Designing a nanobody against a bacterial helix-turn-helix protein

The target is a DNA-binding helix-turn-helix (HTH) domain-containing protein from a Gammaproteobacteria bacterium, possibly just one domain of it.

Target sequence: MSKVVPPVPTVAEFPINFKQSVQDYEVGLIKNALAASQFNQKKTAEALGVTYHQLRGLLKKYDLLDND

Starting nanobody: QVQLQESGGGLVQAGGSLRLSCAASGSSISGKISGWYRQAPGKQRELVAAIFGRDSTLYANSVKGRFTISRDNAANTVYLQMNSLKPEDTAVYYCNVLIPEGEYYSRVYWGQGTQVTVSS

Numbering runs sequentially along each chain, not by an antibody scheme. The site combines the target's helical residues Lys31, Asn32, Leu34, Ala35, Gln41, Tyr52 and Arg56 with two loop segments, Gln38 to Asn40 and Asp63 to Asp66.

At the start, binder Ile33, Tyr37, Ala50, Asn96 and Val108 surround target Phe39. The binder's CDR1 loop reaches target Asp66, CDR2 covers target Lys31, Asp63 and Leu64, and CDR3 extends to target Tyr52 and Arg56. Every structure here is predicted, and every binding outcome is computed from those structures rather than measured. Each variant is built on and compared with the working design, the best so far.

1. All told, the Gly35Arg, Leu98Met, Val108Ile variant is predicted to bind far more weakly. In the working design, binder Gly35 grazes target Phe39, binder Val108 rests against that ring, and binder Leu98 meets target Gln41 and Leu65. The variant has no reliable pose from which to read new contacts. Crowding around Phe39 is plausible, but the three mutations cannot be separated.

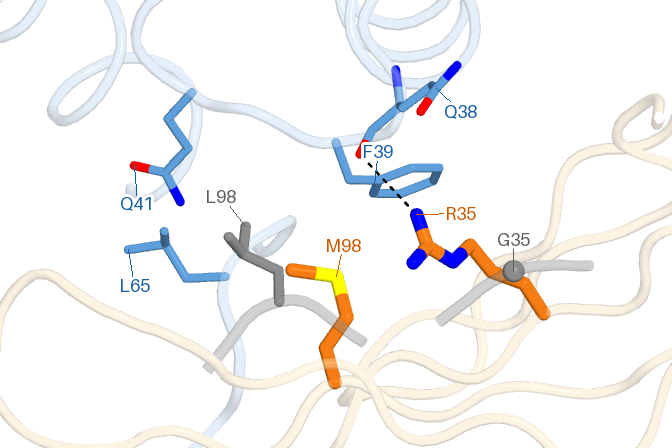
Leu98Met and Gly35Arg near target Phe39, Gln41 and Leu65, with old side chains gray, new ones orange and target residues blue. In every panel, a dashed line is a polar contact in that particular model; some don't hold up in repeat predictions, and the text doesn't count them.

2. Note that Ser56Arg, Leu98Asp and Ser106Gly together greatly weaken predicted affinity. Binder Ser56 and Ser106 originally hydrogen-bond to target Lys31 and Arg56, respectively. The variant cannot be placed with confidence, but chemistry suggests several costs: both hydroxyls disappear, arginine brings positive charge toward a lysine, and aspartate puts a charge where leucine packs against target Leu65.

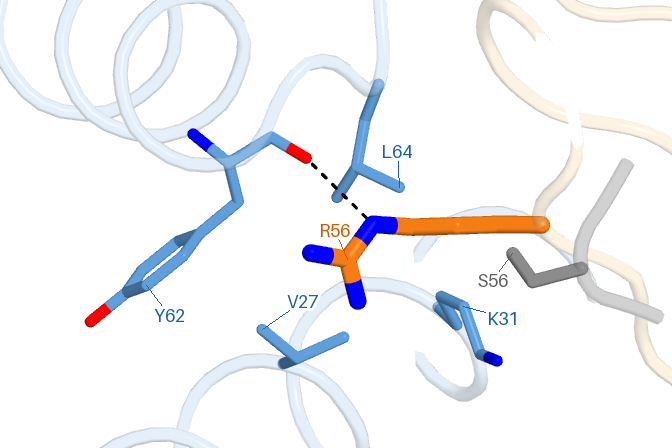
Ser56Arg with target Val27, Lys31, Tyr62 and Leu64.

3. With Gly35Leu and Val108Ser in place, predicted binding falls sharply, and no dependable complex emerges. Both binder positions border target Phe39. Leucine may take up room the ring needs, while serine withdraws a nonpolar surface from it.

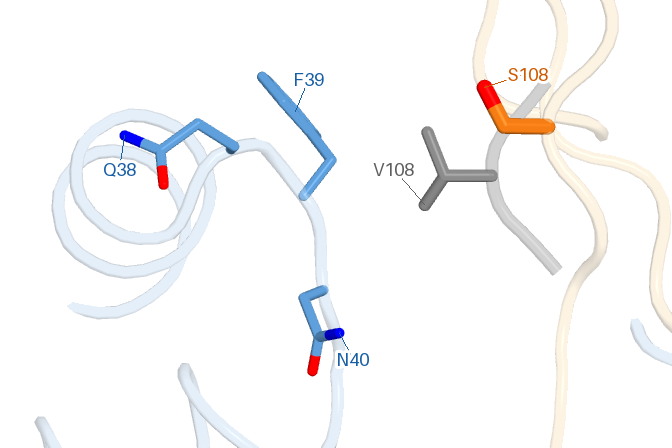
Val108Ser beside target Gln38, Phe39 and Asn40.

4. On a quick pass, Ser30Lys with Thr57Pro seems binding-neutral in the prediction. Binder position 30 only skims target Asp66, and as lysine also Asp68, while position 57 stays marginal to target Lys31. Binder Asp55 gains a salt bridge to target Lys31 and packing on Leu64, and the backbone of binder Ser56 bonds to that lysine. These gains bring no clear benefit, and the starting design stays.

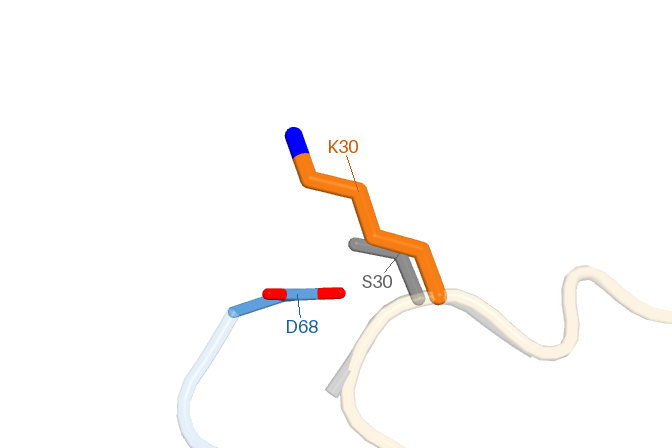
Ser30Lys near target Asp68.

5. All told, the Leu58Asn, Ser106Pro, Val108Phe variant is expected to bind much more weakly. Binder Leu58 normally lies along target Lys31 and Asn32, and binder Ser106 bonds to target Arg56. With the new pose uncertain, we can only infer that asparagine covers less surface, proline forfeits the hydrogen bond and constrains CDR3, and phenylalanine crowds target Phe39.

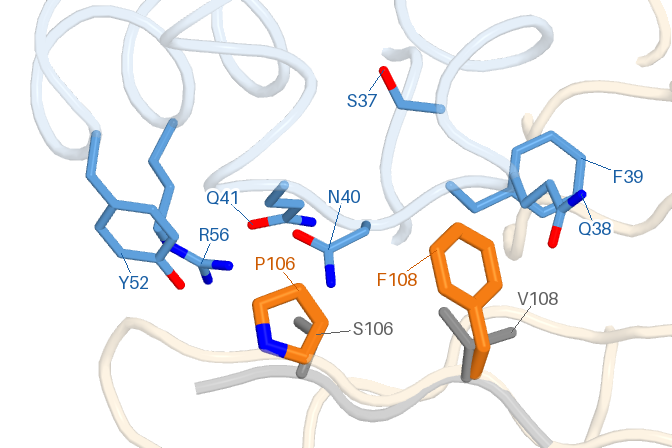
Val108Phe and Ser106Pro, overlaid on the working design's pose, near target Phe39, Gln41 and Arg56.

6. Lys32Arg, Ser34Gln and Gly53Leu leave predicted affinity about as it is. Binder position 32 trades its salt bridge with target Asp66 for packing, and position 34 remains peripheral to target Phe39. The new Leu53 leans on target Asp63 and Leu64, but binder Phe52 loses its hold on target Leu34 and Leu64. Gains and losses may cancel, and nothing is carried forward.

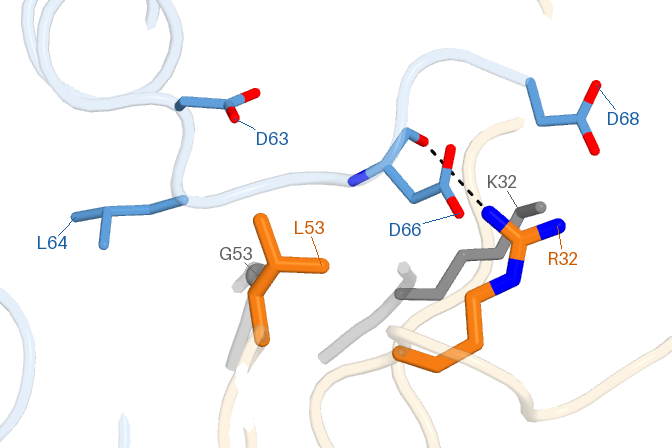
Gly53Leu and Lys32Arg with target Asp63, Leu64 and Asp66.

7. With Lys32Gln and Asn96Lys in place, modelled binding drops steeply, leaving no trustworthy pose. Neutral glutamine cannot keep binder Lys32's salt bridge to target Asp66. Lysine replaces the compact binder Asn96 next to target Phe39, where a long, charged side chain may be costly to bury.

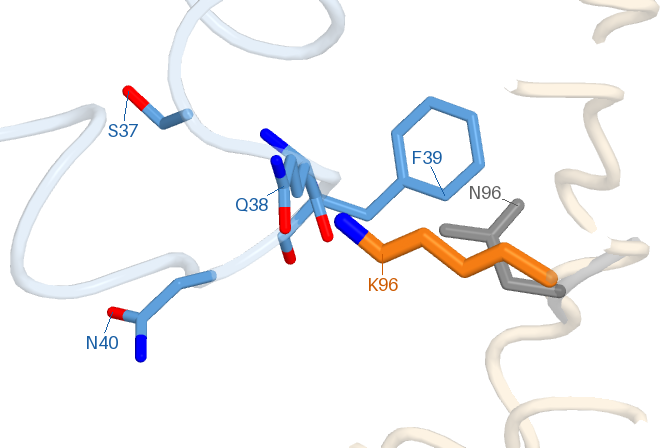
Asn96Lys, overlaid on the working design's pose, beside target Gln38 and Phe39.

8. Asn96Phe with Tyr104Trp seems to hurt predicted binding. Binder position 96 still contacts target Phe39, and position 104 keeps its backbone hydrogen bond to target Tyr52. Elsewhere, binder Phe52 exchanges target Leu34 for Phe39, and binder Leu58 loses target Asn32. The larger rings may disturb the surrounding fit without finding new partners themselves.

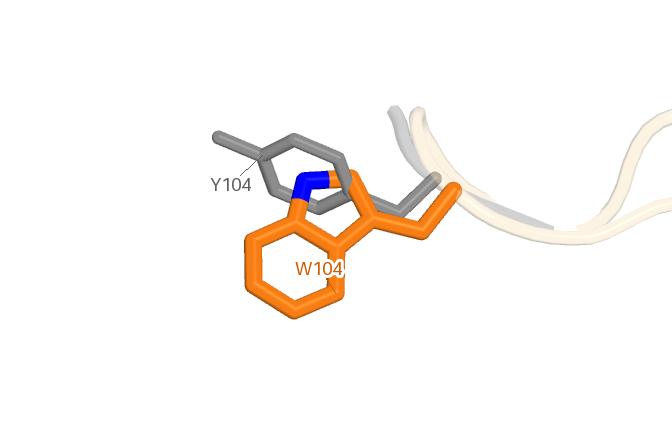
Tyr104Trp, with no target residue near enough to be drawn.

9. Overall, the Gly31Arg, Phe52Leu, Leu58Ala variant is computed to bind far more weakly. In the working design, binder Phe52 spans target Lys31, Leu34 and Leu64, binder Leu58 covers target Lys31 and Asn32, and binder Gly31 brushes target Leu65 and Asp66. The variant's placement is unresolved. Shrinking both CDR2 side chains probably thins their packing, though the arginine could also interfere.

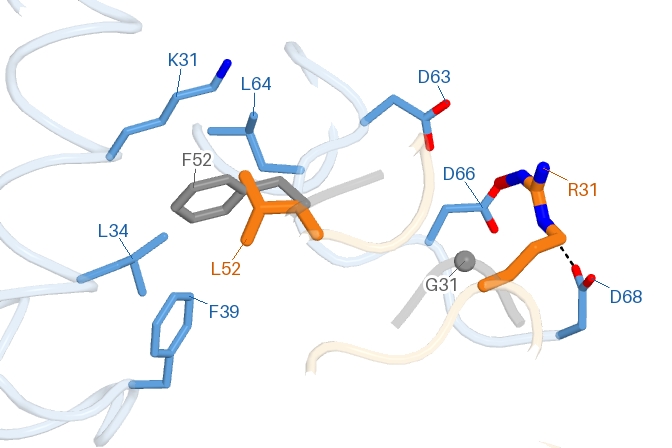
Phe52Leu and Gly31Arg among target Lys31, Leu34, Leu64 and Asp66.

10. Note that Lys32His with Asn96Tyr severely weakens predicted affinity, and no convincing pose results. Histidine, shorter and mostly neutral, is a poor stand-in for lysine opposite target Asp66. Tyrosine adds bulk beside target Phe39. Together with variants 7 and 8, this suggests limited room at binder position 96, although each carries a second mutation.

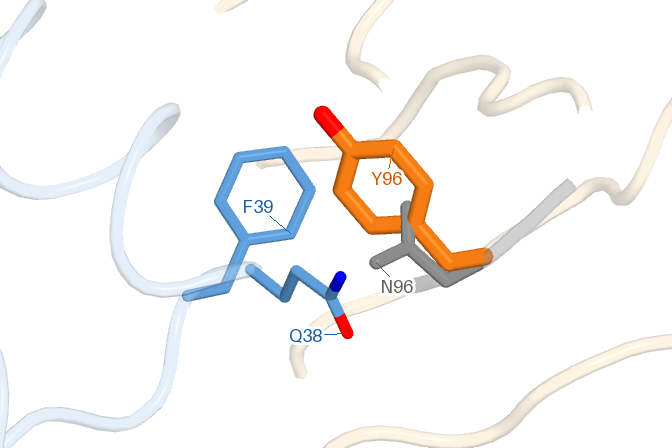
Asn96Tyr, overlaid on the working design's pose, next to target Gln38 and Phe39.

11. With Ile33Met and Leu58Met in place, predicted binding stays about level. Binder Met33 keeps target Phe39 and Leu64 but swaps Leu65 for Leu34, while binder Met58 keeps target Lys31 and Asn32 and adds Ala35. Among other shifts, binder Tyr37 and Ala50 lose their packing on target Phe39. Flexible hydrophobic replacements appear tolerable here, but they are not adopted.

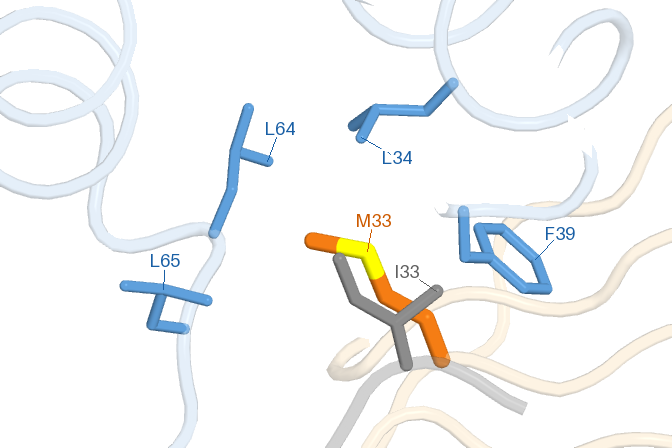
Ile33Met with target Leu34, Phe39, Leu64 and Leu65.

12. On a quick pass, Lys32Arg, Phe52Gln and Leu58His seem to hurt predicted binding badly. No bound arrangement is credible. Since variant 6 tolerates Lys32Arg, suspicion falls on CDR2, where more polar side chains replace the binder's hydrophobic cover over target Leu34, Leu64 and the Lys31 side chain.

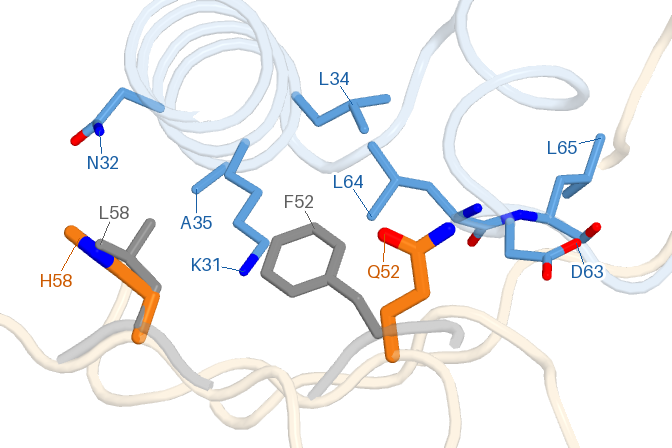
Phe52Gln and Leu58His, overlaid on the working design's pose, near target Lys31, Asn32, Leu34 and Leu64.

13. All told, the Ser34Ala, Pro100Asn variant is predicted to bind more strongly. Binder Pro100 has no consistent target contact, whereas Asn100 hydrogen-bonds to target Arg56 and the Asp66 backbone and rests against Leu65. Binder Lys32 gains a salt bridge to target Asp68, though binder Tyr104 loses its bond to target Tyr52. Binder position 34 still only grazes target Phe39, so the new amide is the likelier contributor, without being isolated. Both mutations enter the working design.

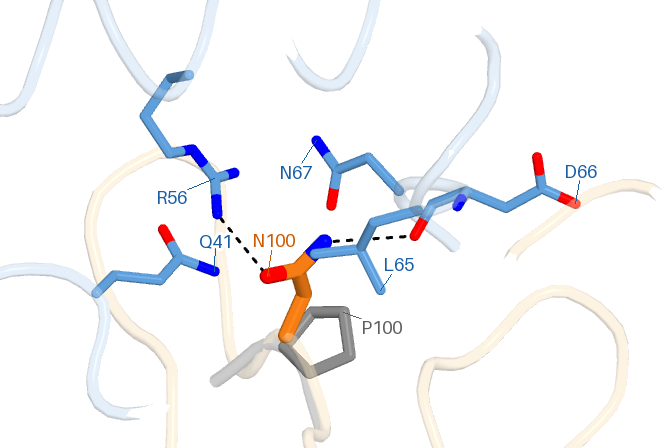
Pro100Asn with target Gln41, Arg56, Leu65 and Asp66.

14. Gly31Asn, Glu103Phe and Arg107Glu together improve predicted affinity. Binder Glu103 hardly reaches target Arg56, but Phe103 packs against target Tyr52, His53 and Arg56, and its backbone bonds to Tyr52 and Arg56. An aromatic ring plausibly suits these flat side-chain groups. Binder Asn31 keeps glycine's backbone bond to target Asp66 and adds packing, while position 107 has no steady contact either way. Binder Asn100 switches its hydrogen bond from target Arg56 to Gln41. Credit may be shared, and all three mutations are kept.

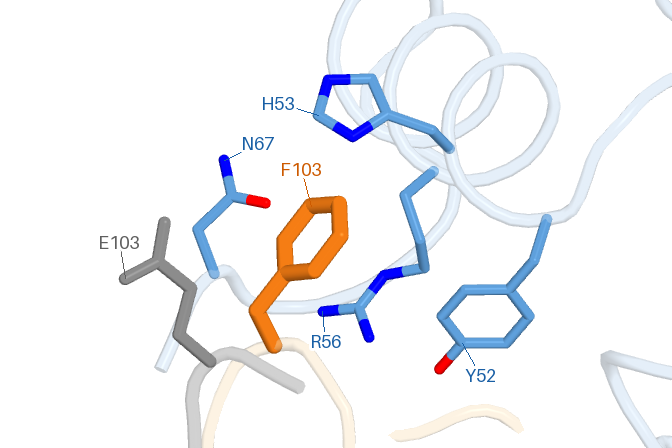
Glu103Phe beside target Tyr52, His53 and Arg56.

15. With Phe52Trp and Asn100Asp in place, expected binding falls a long way, and the pose becomes unreliable. Tryptophan may be too large for the space between target Lys31, Leu34 and Leu64. Aspartate replaces the amide that bonds to target Gln41 and brings negative charge near the target's acidic tail. Either could be responsible.

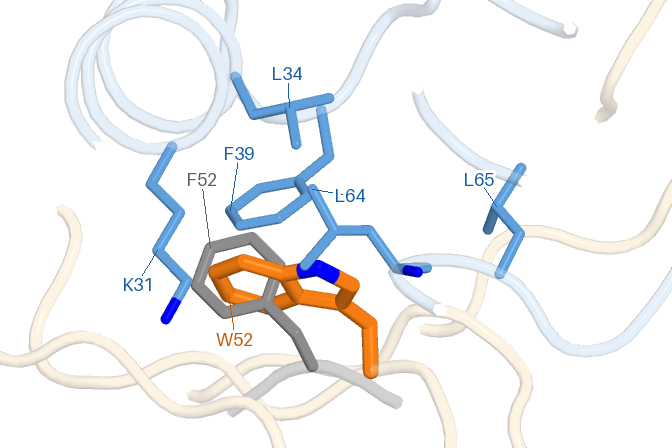
Phe52Trp among target Lys31, Leu34, Phe39 and Leu64.

16. Ser30Lys with Glu101Tyr seems to help predicted binding. Binder position 30 still only skims target Asp66, and neither residue at 101 holds a steady contact, so their own contacts do not explain the gain. The backbone of binder Gly102 does acquire a hydrogen bond to target Arg56. A resettled CDR3 or a more positive binder might contribute, although Ser30Lys brings no gain alongside Thr57Pro in variant 4. Both mutations join the working design.

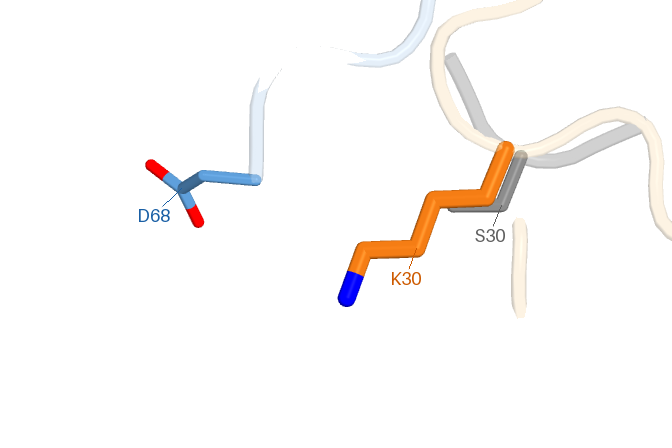
Ser30Lys shown with target Asp68.

17. Overall, the Ile33Val, Gly35Ile variant is predicted to bind far more weakly. Shortening binder Ile33 keeps target Phe39 but loses Leu65, and binder Ile35 now presses on the ring that glycine only grazes. The pose shifts: binder Asn31 loses its backbone bond to target Asp66, and binder Tyr37 loses target Ala35 and Gln38. Added packing on target Phe39 apparently comes at the expense of the wider fit.

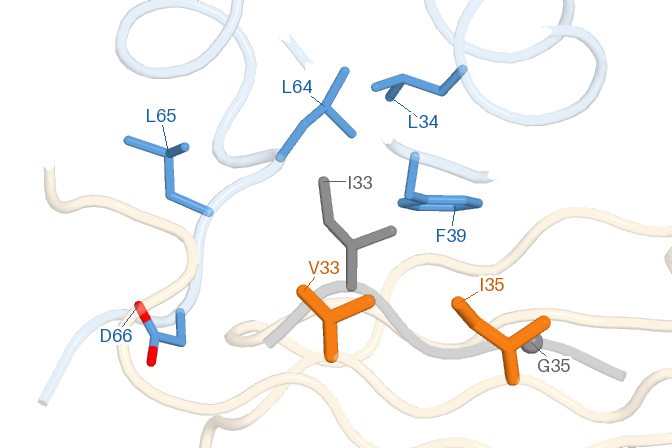
Ile33Val and Gly35Ile with target Leu34, Phe39, Leu64 and Leu65.

18. Note that Gly53Leu with Leu98Gly greatly weakens computed affinity. Binder position 53 exchanges a backbone hydrogen bond with target Leu64 for packing on Leu64 and Asp66. Removing the binder's Leu98 side chain gives up target Gln41, and binder Asn31, Ile33 and Tyr37 also lose contacts, despite new hydrogen bonds elsewhere. Variant 6 tolerates Gly53Leu, which points toward a cavity at position 98, but that comparison involves an earlier working design.

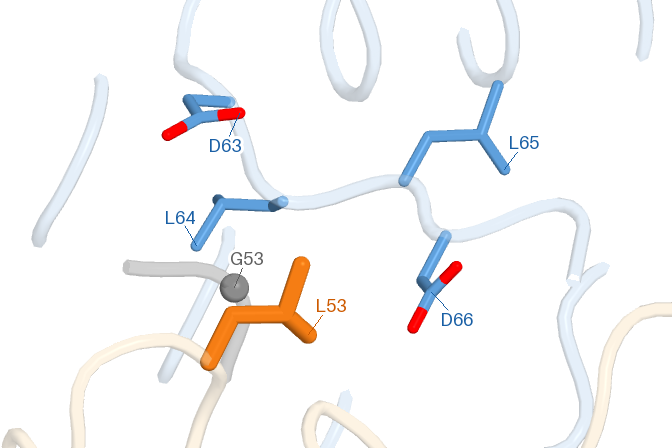
Gly53Leu beside target Asp63, Leu64, Leu65 and Asp66.

The best design is variant 16, which carries Ser30Lys, Gly31Asn, Ser34Ala, Pro100Asn, Glu101Tyr, Glu103Phe and Arg107Glu. It is predicted to bind far better than the start, with a confidently modelled interface.

Final sequence: QVQLQESGGGLVQAGGSLRLSCAASGSSIKNKIAGWYRQAPGKQRELVAAIFGRDSTLYANSVKGRFTISRDNAANTVYLQMNSLKPEDTAVYYCNVLINYGFYYSEVYWGQGTQVTVSS

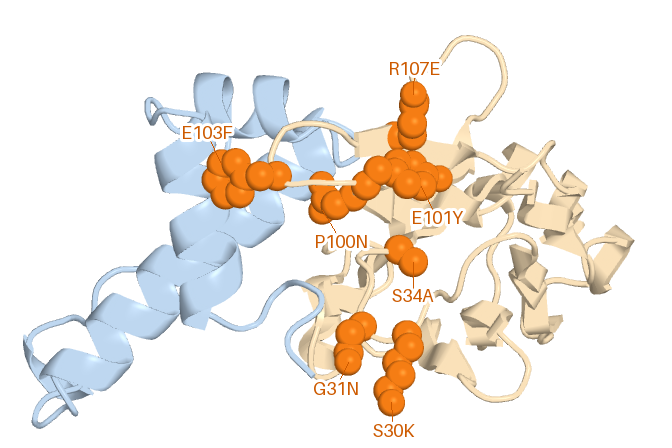
The whole final complex, with the target pale blue, the binder pale orange and side chains that differ from the start as orange spheres.

The predictions favor a close-fitting, largely nonpolar pocket for target Phe39, lined by binder Ile33, Tyr37, Ala50, Asn96 and Val108, with Gly35 apparently leaving room for the ring. Around it, binder Leu47, Trp110 and Leu98 cover target Ala35, Gln38 and Gln41, respectively. In CDR2 they favor phenylalanine at 52 against target Lys31, Leu34 and Leu64, and leucine or methionine at 58.

At the rim, they favor positive binder side chains at 32 and 54, facing target Asp66 and Asp63. The gains accompany changes in CDR3, notably a neutral amide at 100 that bonds to target Gln41 and an aromatic ring at 103 against target Tyr52, His53 and Arg56.

Because the mutations come in groups, warnings about single positions remain inferences. Within that limit, the predictions argue against bulk at binder positions 35 and 96, against resizing Phe52 or Val108, and against small or polar replacements for Leu58 and Leu98. They favor preserving the fit around target Phe39 while extending contact through CDR3.